Nanobody substitutions against a Dyadobacter GreA/GreB family elongation factor

The target was a GreA/GreB family elongation factor from Dyadobacter: MEGNTPIILRESDFRILKRYVAKMPPNESTESILLYWDLRSAIVVEDEILPENCVRLNSTVKVKEWASNQIMEFSIVTPELANSEKRRISFLDPLGAAFIGLCKMEKIEREIYGNTKCFKILDVRHPTNQVKI

The starting nanobody, numbered sequentially, was: QVQLQESGGGLVQAGGSLRLSCTYSGQTSSIYVMGWFRQAPGKERETVATINIRSGDTQYADAVKGRFTISRDNAKDTVYLEMNSLKPEDTAVYYCASFVRRRSPGPGSNWGQGTQVTVSS

In silico complex, binder last:
């Protein structure tokens, strides 16, 4: 499943993300460039069909970084909602961009803030999510 | 690992043309996007043009639209930047870079060493 698998997005997120990256912005991070191109080939599904374990806007992700064994938890939001004190990271930030369109248990290796990092998505939670068993 | 080799830079008078080449080799099957970037002295590196290697779709920075053309030759594992109507403000080190999809193992990007383009008045 390497290299060419399109990202999967719910329709409402696709419309939002496309608005922000419809034009190729100058001086963007590697992850923003990749997100721009990933959106052009994304698989877009009705909001109700997107699996619960897939990252969407306003999701909180729990990730493990392999080198440090650190577990981080943050929400991925639109730029105007970003707030580092509340662990809300913009999807245009390299860290936030790395996880949009991926699912629980997926691994990623990317250069983030000048350093190569490996992460695994341990959990995905959603803001309106009721407890589901 | 991907290796990138740029060539074709040099000195040219304003209004002139240059063609840059970037040959890629190594573990290239995961390459998704190639691009040209530039950095002028005292400025941050900026995107010039990108191309999806498989589809051929392109995107350009506003400052170069209509003057520059990015293209690919998959038979030669090479991308080109054809630069026409060059201006002194196009003077920079031009870098080739390759990008792999987020789900691919390894670094998300690989960068060339750069080639100098100097446009004199």
């Amino acid at each position: 499943m390497e290299g060419n698998t399109p990202i999967i997005l719910r329709e409402s997120d696709f419309r939002i993300l496309k608005r922000y990256v419809a034009k190729m912005p100058p001086n963007e991070s590697t992850e923003s460039i990749l997100l721009y191109w990933d959106l052009r080939s994304a698989i877009v599904v009705e909001d109700e069909i997107l699996p619960e374990n897939c990252v969407r806007l306003n999701s909180t992700v729990k990730v493990k970084e392999w080198a440090s064994n650190q577990i981080m938890e943050f929400s991925i939001v639109t730029p105007e909602l970003a707030n580092s004190e509340k662990r809300r990271i913009s999807f245009l930030d390299p860290l936030g961009a790395a996880f949009i369109g991926l699912c629980k248990m997926e691994k990623i290796e990317r250069e983030i803030y000048g350093n190569t990092k490996c992460f695994k998505i341990l959990d995905v939670r959603h803001p309106t999510n009721q407890v589901k068993i | 690992q991907v290796q990138l080799q740029e060539s074709g830079g040099g000195l040219v008078q304003a209004g002139g043309s240059l063609r840059l080449s970037c040959t890629y080799s190594g573990q290239t099957s995961s390459i998704y996007v190639m691009g040209w970037f530039r950095q002028a002295p005292g400025k941050e590196r900026e995107t010039v043009a990108t191309i999806n290697i498989r589809s051929g779709d392109t995107q350009y920075a506003d400052a170069v639209k209509g003057r520059f053309t990015i293209s690919r030759d998959n038979a030669k594992d090479t991308v080109y930047l054809e630069m026409n109507s060059l201006k002194p403000e196009d003077t920079a080190v031009y870098y080739c870079a390759s990008f792999v999809r987020r789900r691919s193992p390894g670094p998300g990007s690989n960068w060339g060493q750069g080639t100098q383009v100097t446009v004199s008045s």

All structures and effects described here are computed predictions, unverified by measurement.

1. Y32F+V33W changed CDR1, where Tyr32 hydrogen-bonded to the target's Trp37 and Asp38, and Val33 lay against Trp37. The pair greatly weakened predicted binding. No reliable pose emerged; the lost hydroxyl or crowding around Trp37 may have been responsible.

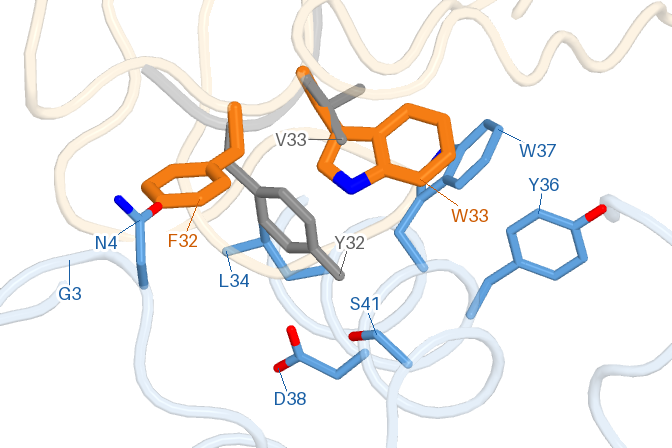
Y32F+V33W overlaid on the earlier pose, with old side chains gray, new ones orange and target residues, including Trp37 and Asp38, blue. Only one of the repeated predictions is pictured each time, with dashes for its possible hydrogen bonds; the text counts only contacts that most of the models share.

2. R103W+S104D replaced CDR3's Arg103, salt-bridged to target Glu106, and Ser104, which only grazed the target. This mutant brought no predicted gain or loss. Trp103 met the target's Met1 and Ile7, and the Asp104 backbone bonded to target Arg110, perhaps offsetting the lost bridge.

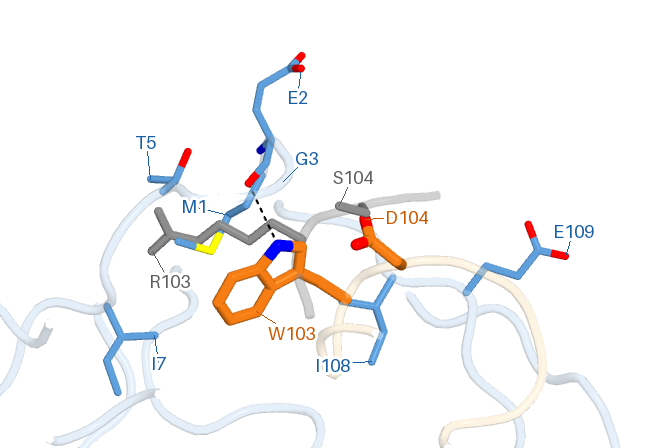
R103W+S104D near target Met1, Glu2 and Ile7.

3. Q59I+F99N altered CDR2's Gln59, which rested on target Tyr36, and CDR3's Phe99, which covered target Thr30, Ile33 and Leu34. With both in place, modelled engagement was far worse than the running best's. The binder could not be placed confidently, plausibly because small, polar asparagine left a hydrophobic helix face uncovered.

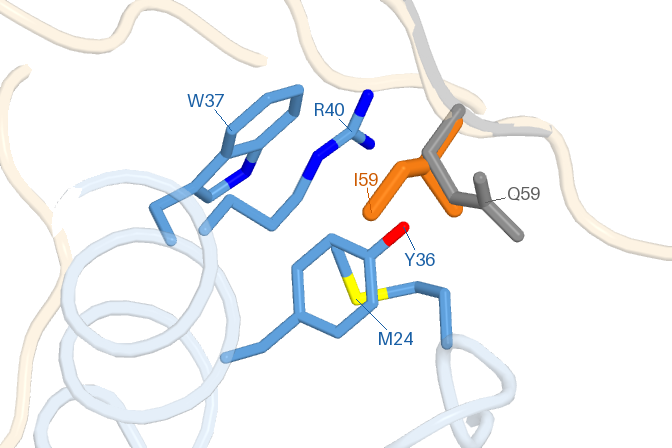
Q59I overlaid on the earlier pose, near target Met24 and Tyr36.

4. I51P+D57P affected CDR2, where Ile51 skimmed target Trp37 and Asp57 touched it while pairing with target Arg40. The result was a much looser predicted binder than the running best, without a dependable pose. Proline restricts the backbone and lacks an amide hydrogen, so CDR2 may have been distorted.

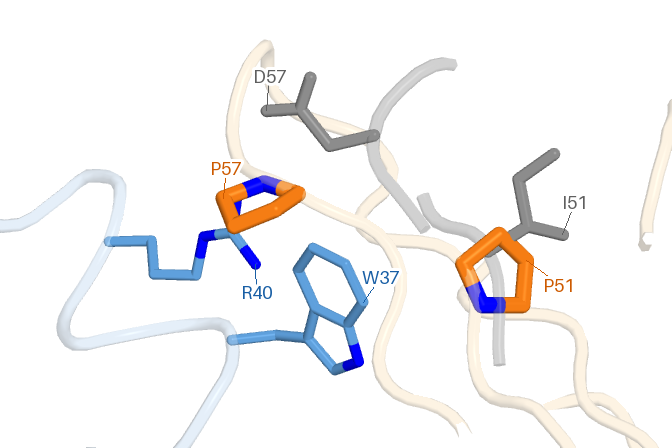
I51P+D57P overlaid on the earlier pose, near target Trp37 and Arg40.

5. I51P+R101Q+R102H changed the peripheral Ile51 and CDR3's Arg101 and Arg102, both salt-bridged to target Asp38. The substitutions sharply weakened computed binding. The pose was uncertain, and either the proline or the loss of positive charge could explain the result.

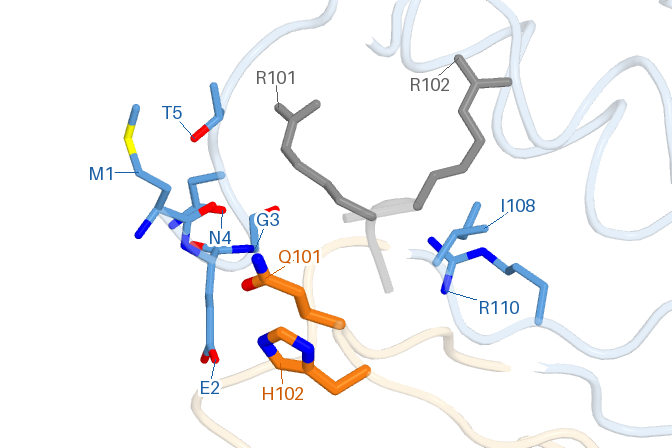
R101Q+R102H overlaid on the earlier pose, near target Gly3, Asn4 and Arg110.

6. D57E+R102Y lengthened Asp57, the partner of target Arg40, and replaced Arg102, which reached target Asp38 and the Ala97 and Ile100 backbones. The mutant was dropped, being predicted to bind worse. Glu57 kept its bridge, whereas Tyr102 merely leaned on target Leu34 and Arg110, suggesting that the arginine's polar bonds mattered.

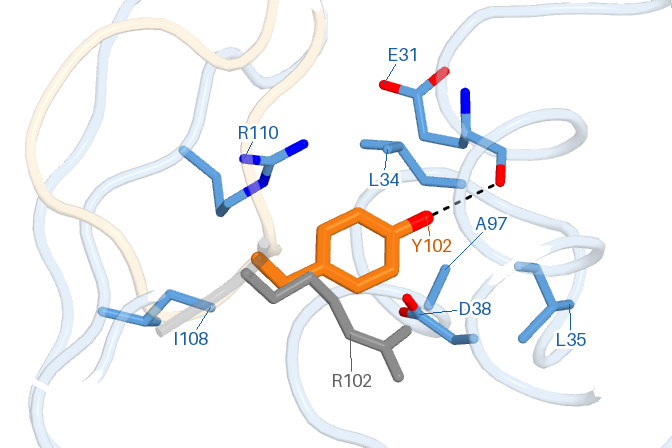
R102Y among target Leu34, Asp38 and Arg110.

7. I51Y+R103N exchanged Ile51, at the edge of target Trp37, and Arg103, paired with target Glu106. With these in place, the target was engaged about as well as by the running best in the model. Tyr51 made no lasting contact, Asn103 touched target Gly3 and Ile108, and the binder's Arg101 lost its bridge to Asp38. Neither arginine's bridge seemed essential.

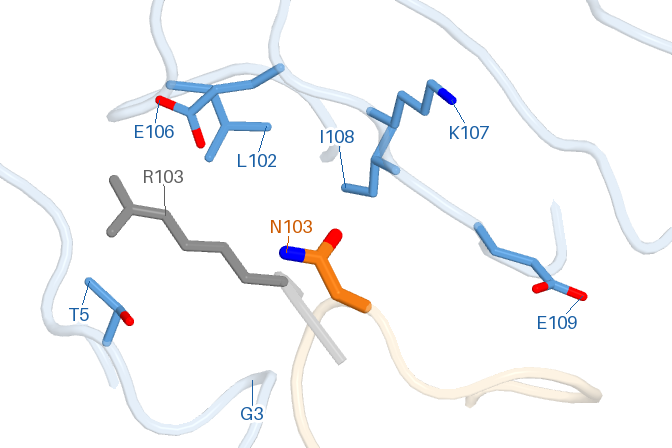
R103N near target Gly3, Glu106 and Ile108.

8. R101Q+S104N replaced Arg101, which contacted target Gly3, Asn4 and Asp38, and the lightly engaged Ser104. The resulting binder was predicted to be about as tight as the running best, still the starting design. Gln101 hydrogen-bonded to the target's Asn4 backbone, and Asn104 touched Gly3. Charge at 101 appeared dispensable, perhaps because the binder's Arg102 still paired with Asp38.

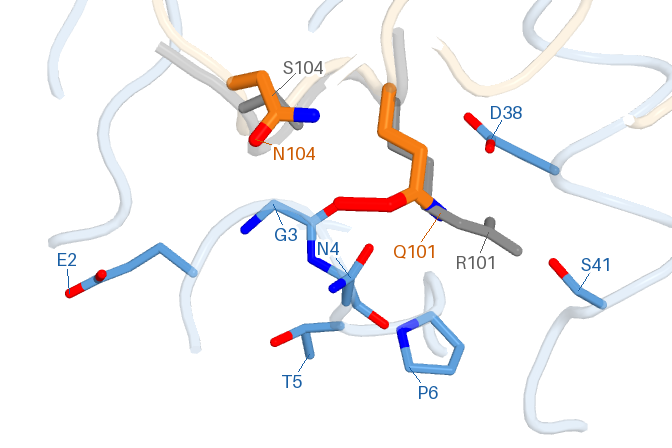
R101Q+S104N near target Gly3, Asn4 and Asp38.

9. P107R+S109D changed CDR3 residues that scarcely reached the target, Pro107 near its Arg110 and Ser109 near its Thr30 and Glu111. The pair improved predicted binding and was carried forward. Arg107 formed a salt bridge with Glu111, Asp109 hydrogen-bonded to Thr30, and the binder's Ser104 and Pro105 gained contacts along the target strand. Either new polar side chain could have anchored the loop.

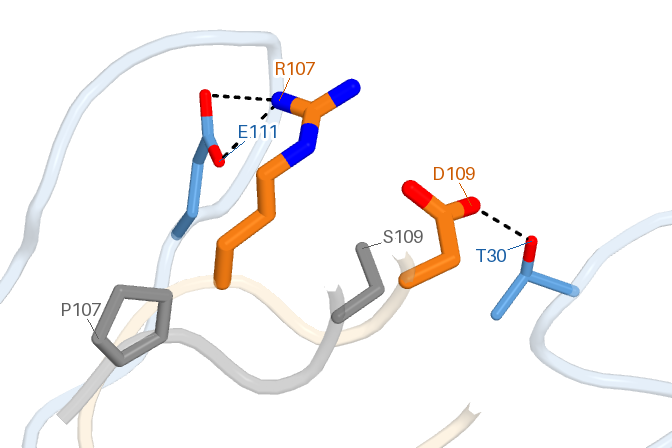
P107R+S109D with target Thr30 and Glu111.

10. D57E+V100L+R101G altered Asp57, paired with target Arg40; Val100, whose backbone bonded to target Arg110; and Arg101, which contacted target Gly3, Asp38 and Arg110. This mutant was a keeper, expected to bind better, and became the running best. Glu57 retained the bridge, and Leu100 and Gly101 kept their backbone bonds to Arg110. The contacts did not explain the gain.

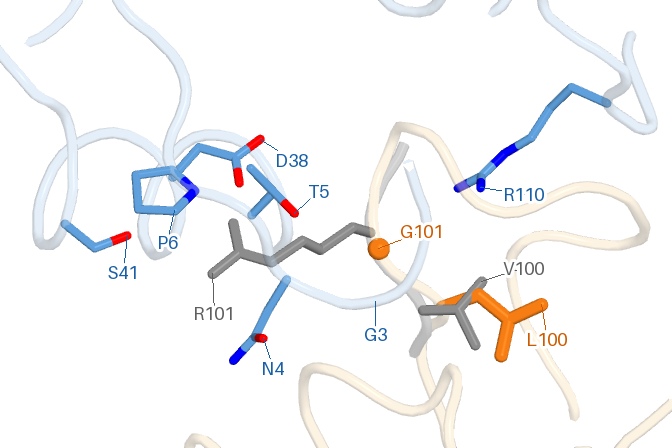
V100L+R101G near target Gly3, Asp38 and Arg110.

11. V33R+L100F+S104A replaced Val33, against target Trp37, and Leu100 and Ser104, both bonded through their backbones to target Arg110. With these in place, predicted engagement fell far below the running best's. No trustworthy pose was found. A long, charged arginine may have fitted poorly beside Trp37, though it was not tested alone.

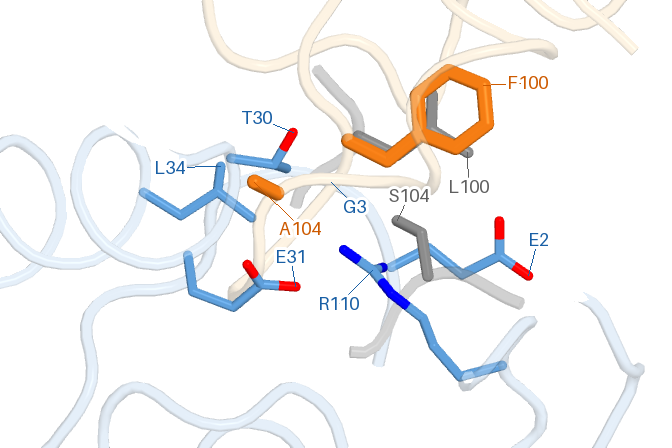
L100F+S104A overlaid on the earlier pose, near target Leu34 and Arg110.

12. V33L+R107N+G108E changed Val33 beside target Trp37, Arg107 opposite target Glu111, and Gly108, which brushed target Arg110. The resulting binder was computed to be much looser than the running best. Its placement was unreliable; crowding at 33, the lost bridge or the added acid could each have contributed.

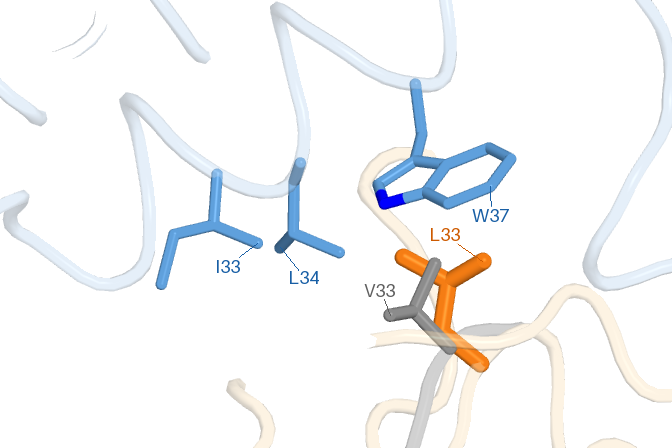
V33L near target Ile33, Leu34 and Trp37.

13. G106L+D109A replaced Gly106, whose backbone paired with those of target Glu109 and Glu111, and Asp109, bonded to target Thr30. The substitutions greatly weakened modelled binding. Leu106 and Ala109 hardly met the target, and those hydrogen bonds disappeared. Leucine probably disrupted a backbone arrangement suited to glycine, while alanine's side chain could not hydrogen-bond.

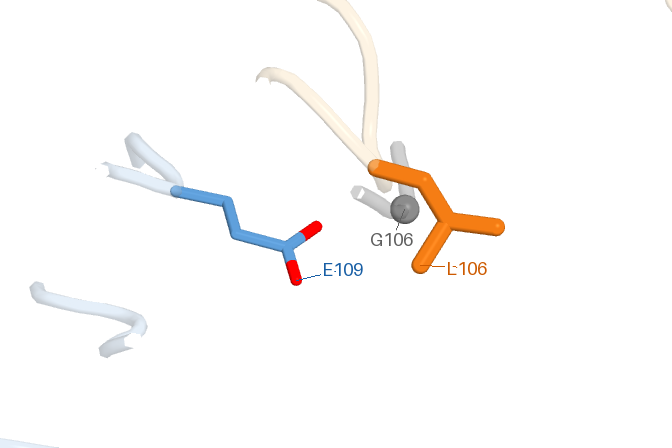
G106L near target Glu109, with the old binder overlaid on the new pose.

14. R54S+G108L shortened CDR2's Arg54, which lay on target Asn4, and enlarged Gly108, marginally touching target Arg110. The mutant was kept as the running best, with better predicted binding. Ser54 only grazed target Met1, while Leu108 settled against target Leu34 and Arg110. Leucine plausibly filled a gap between helix and strand, although removing Arg54 may also have helped.

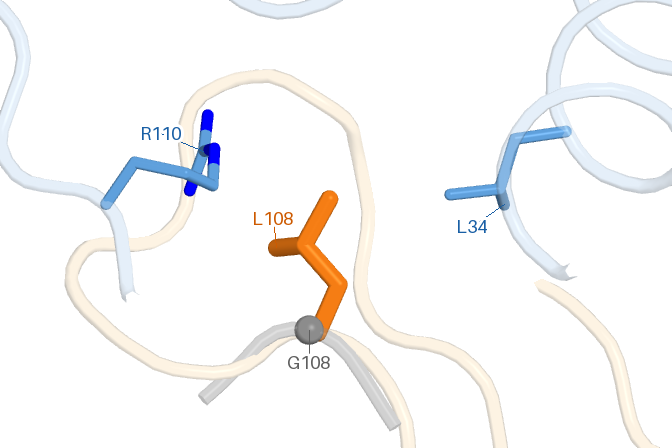
G108L with target Leu34 and Arg110.

15. Y32R+I51Y+R102T replaced Tyr32, which touched target Asn4, Leu34, Trp37 and Asp38; the peripheral Ile51; and Arg102, which held target Asp38, Ala97 and Ile100. With these in place, computed engagement was worse than the running best's. Arg32 took over the bridge to Asp38 and Thr102 hydrogen-bonded to that residue, but this apparently did not replace the aromatic packing and the reach of Arg102.

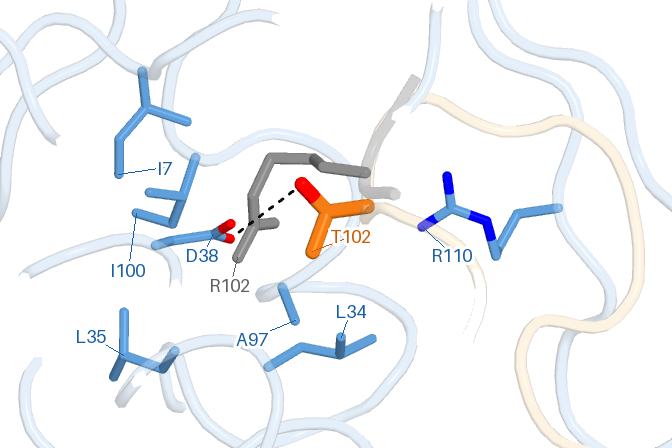
R102T among target Leu34, Asp38, Ala97 and Ile100.

16. E57D+S104G+R107S shortened Glu57, Ser104 and Arg107, which contacted target Arg40, Arg110 and Glu111 respectively. The result was a far looser predicted binder than the running best. Asp57 kept its bridge, but Gly104 and Ser107 made little contact, and the binder's Pro105 and Gly106 lost contacts along the strand. Since earlier designs tolerated Asp57, the CDR3 substitutions were the likelier cause.

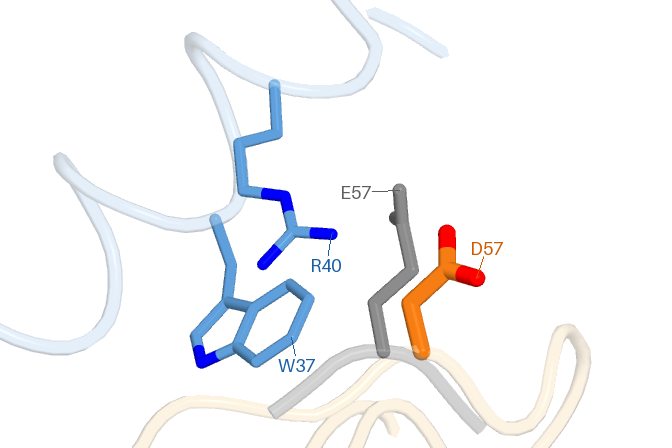
E57D with target Trp37 and Arg40.

The best design overall was mutant 14, which carried R54S+D57E+V100L+R101G+P107R+G108L+S109D and was predicted to bind far better than the start: QVQLQESGGGLVQAGGSLRLSCTYSGQTSSIYVMGWFRQAPGKERETVATINISSGETQYADAVKGRFTISRDNAKDTVYLEMNSLKPEDTAVYYCASFLGRRSPGRLDNWGQGTQVTVSS

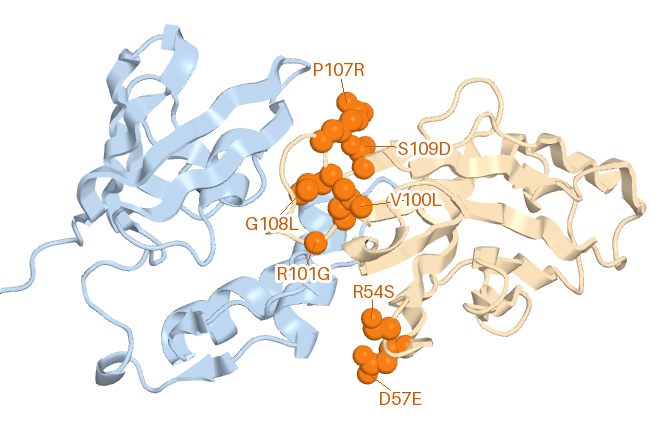
The final complex, with the target pale blue, the binder pale orange and substituted side chains as orange spheres.

The predictions favored a binder that held both the target's helix around Trp37 and its strand around Arg110. On the helix, this meant aromatic Tyr32 and compact Val33 beside target Trp37, hydrophobic Phe99 over target Ile33, an acid at 57 for target Arg40, and Arg102 for target Asp38. Further along CDR3, they favored Gly106 for backbone pairing with the strand, Arg107 for target Glu111, Leu108 against target Leu34 and Arg110, and Asp109 for target Thr30. Binder positions 54, 101 and 103 did not need arginine.

The predictions disfavored CDR2 prolines, larger residues at 33, replacing Tyr32, Phe99 or Arg102, and stripping the contacts at 106, 107 and 109. Because every mutant combined substitutions, each single-position preference remained an inference.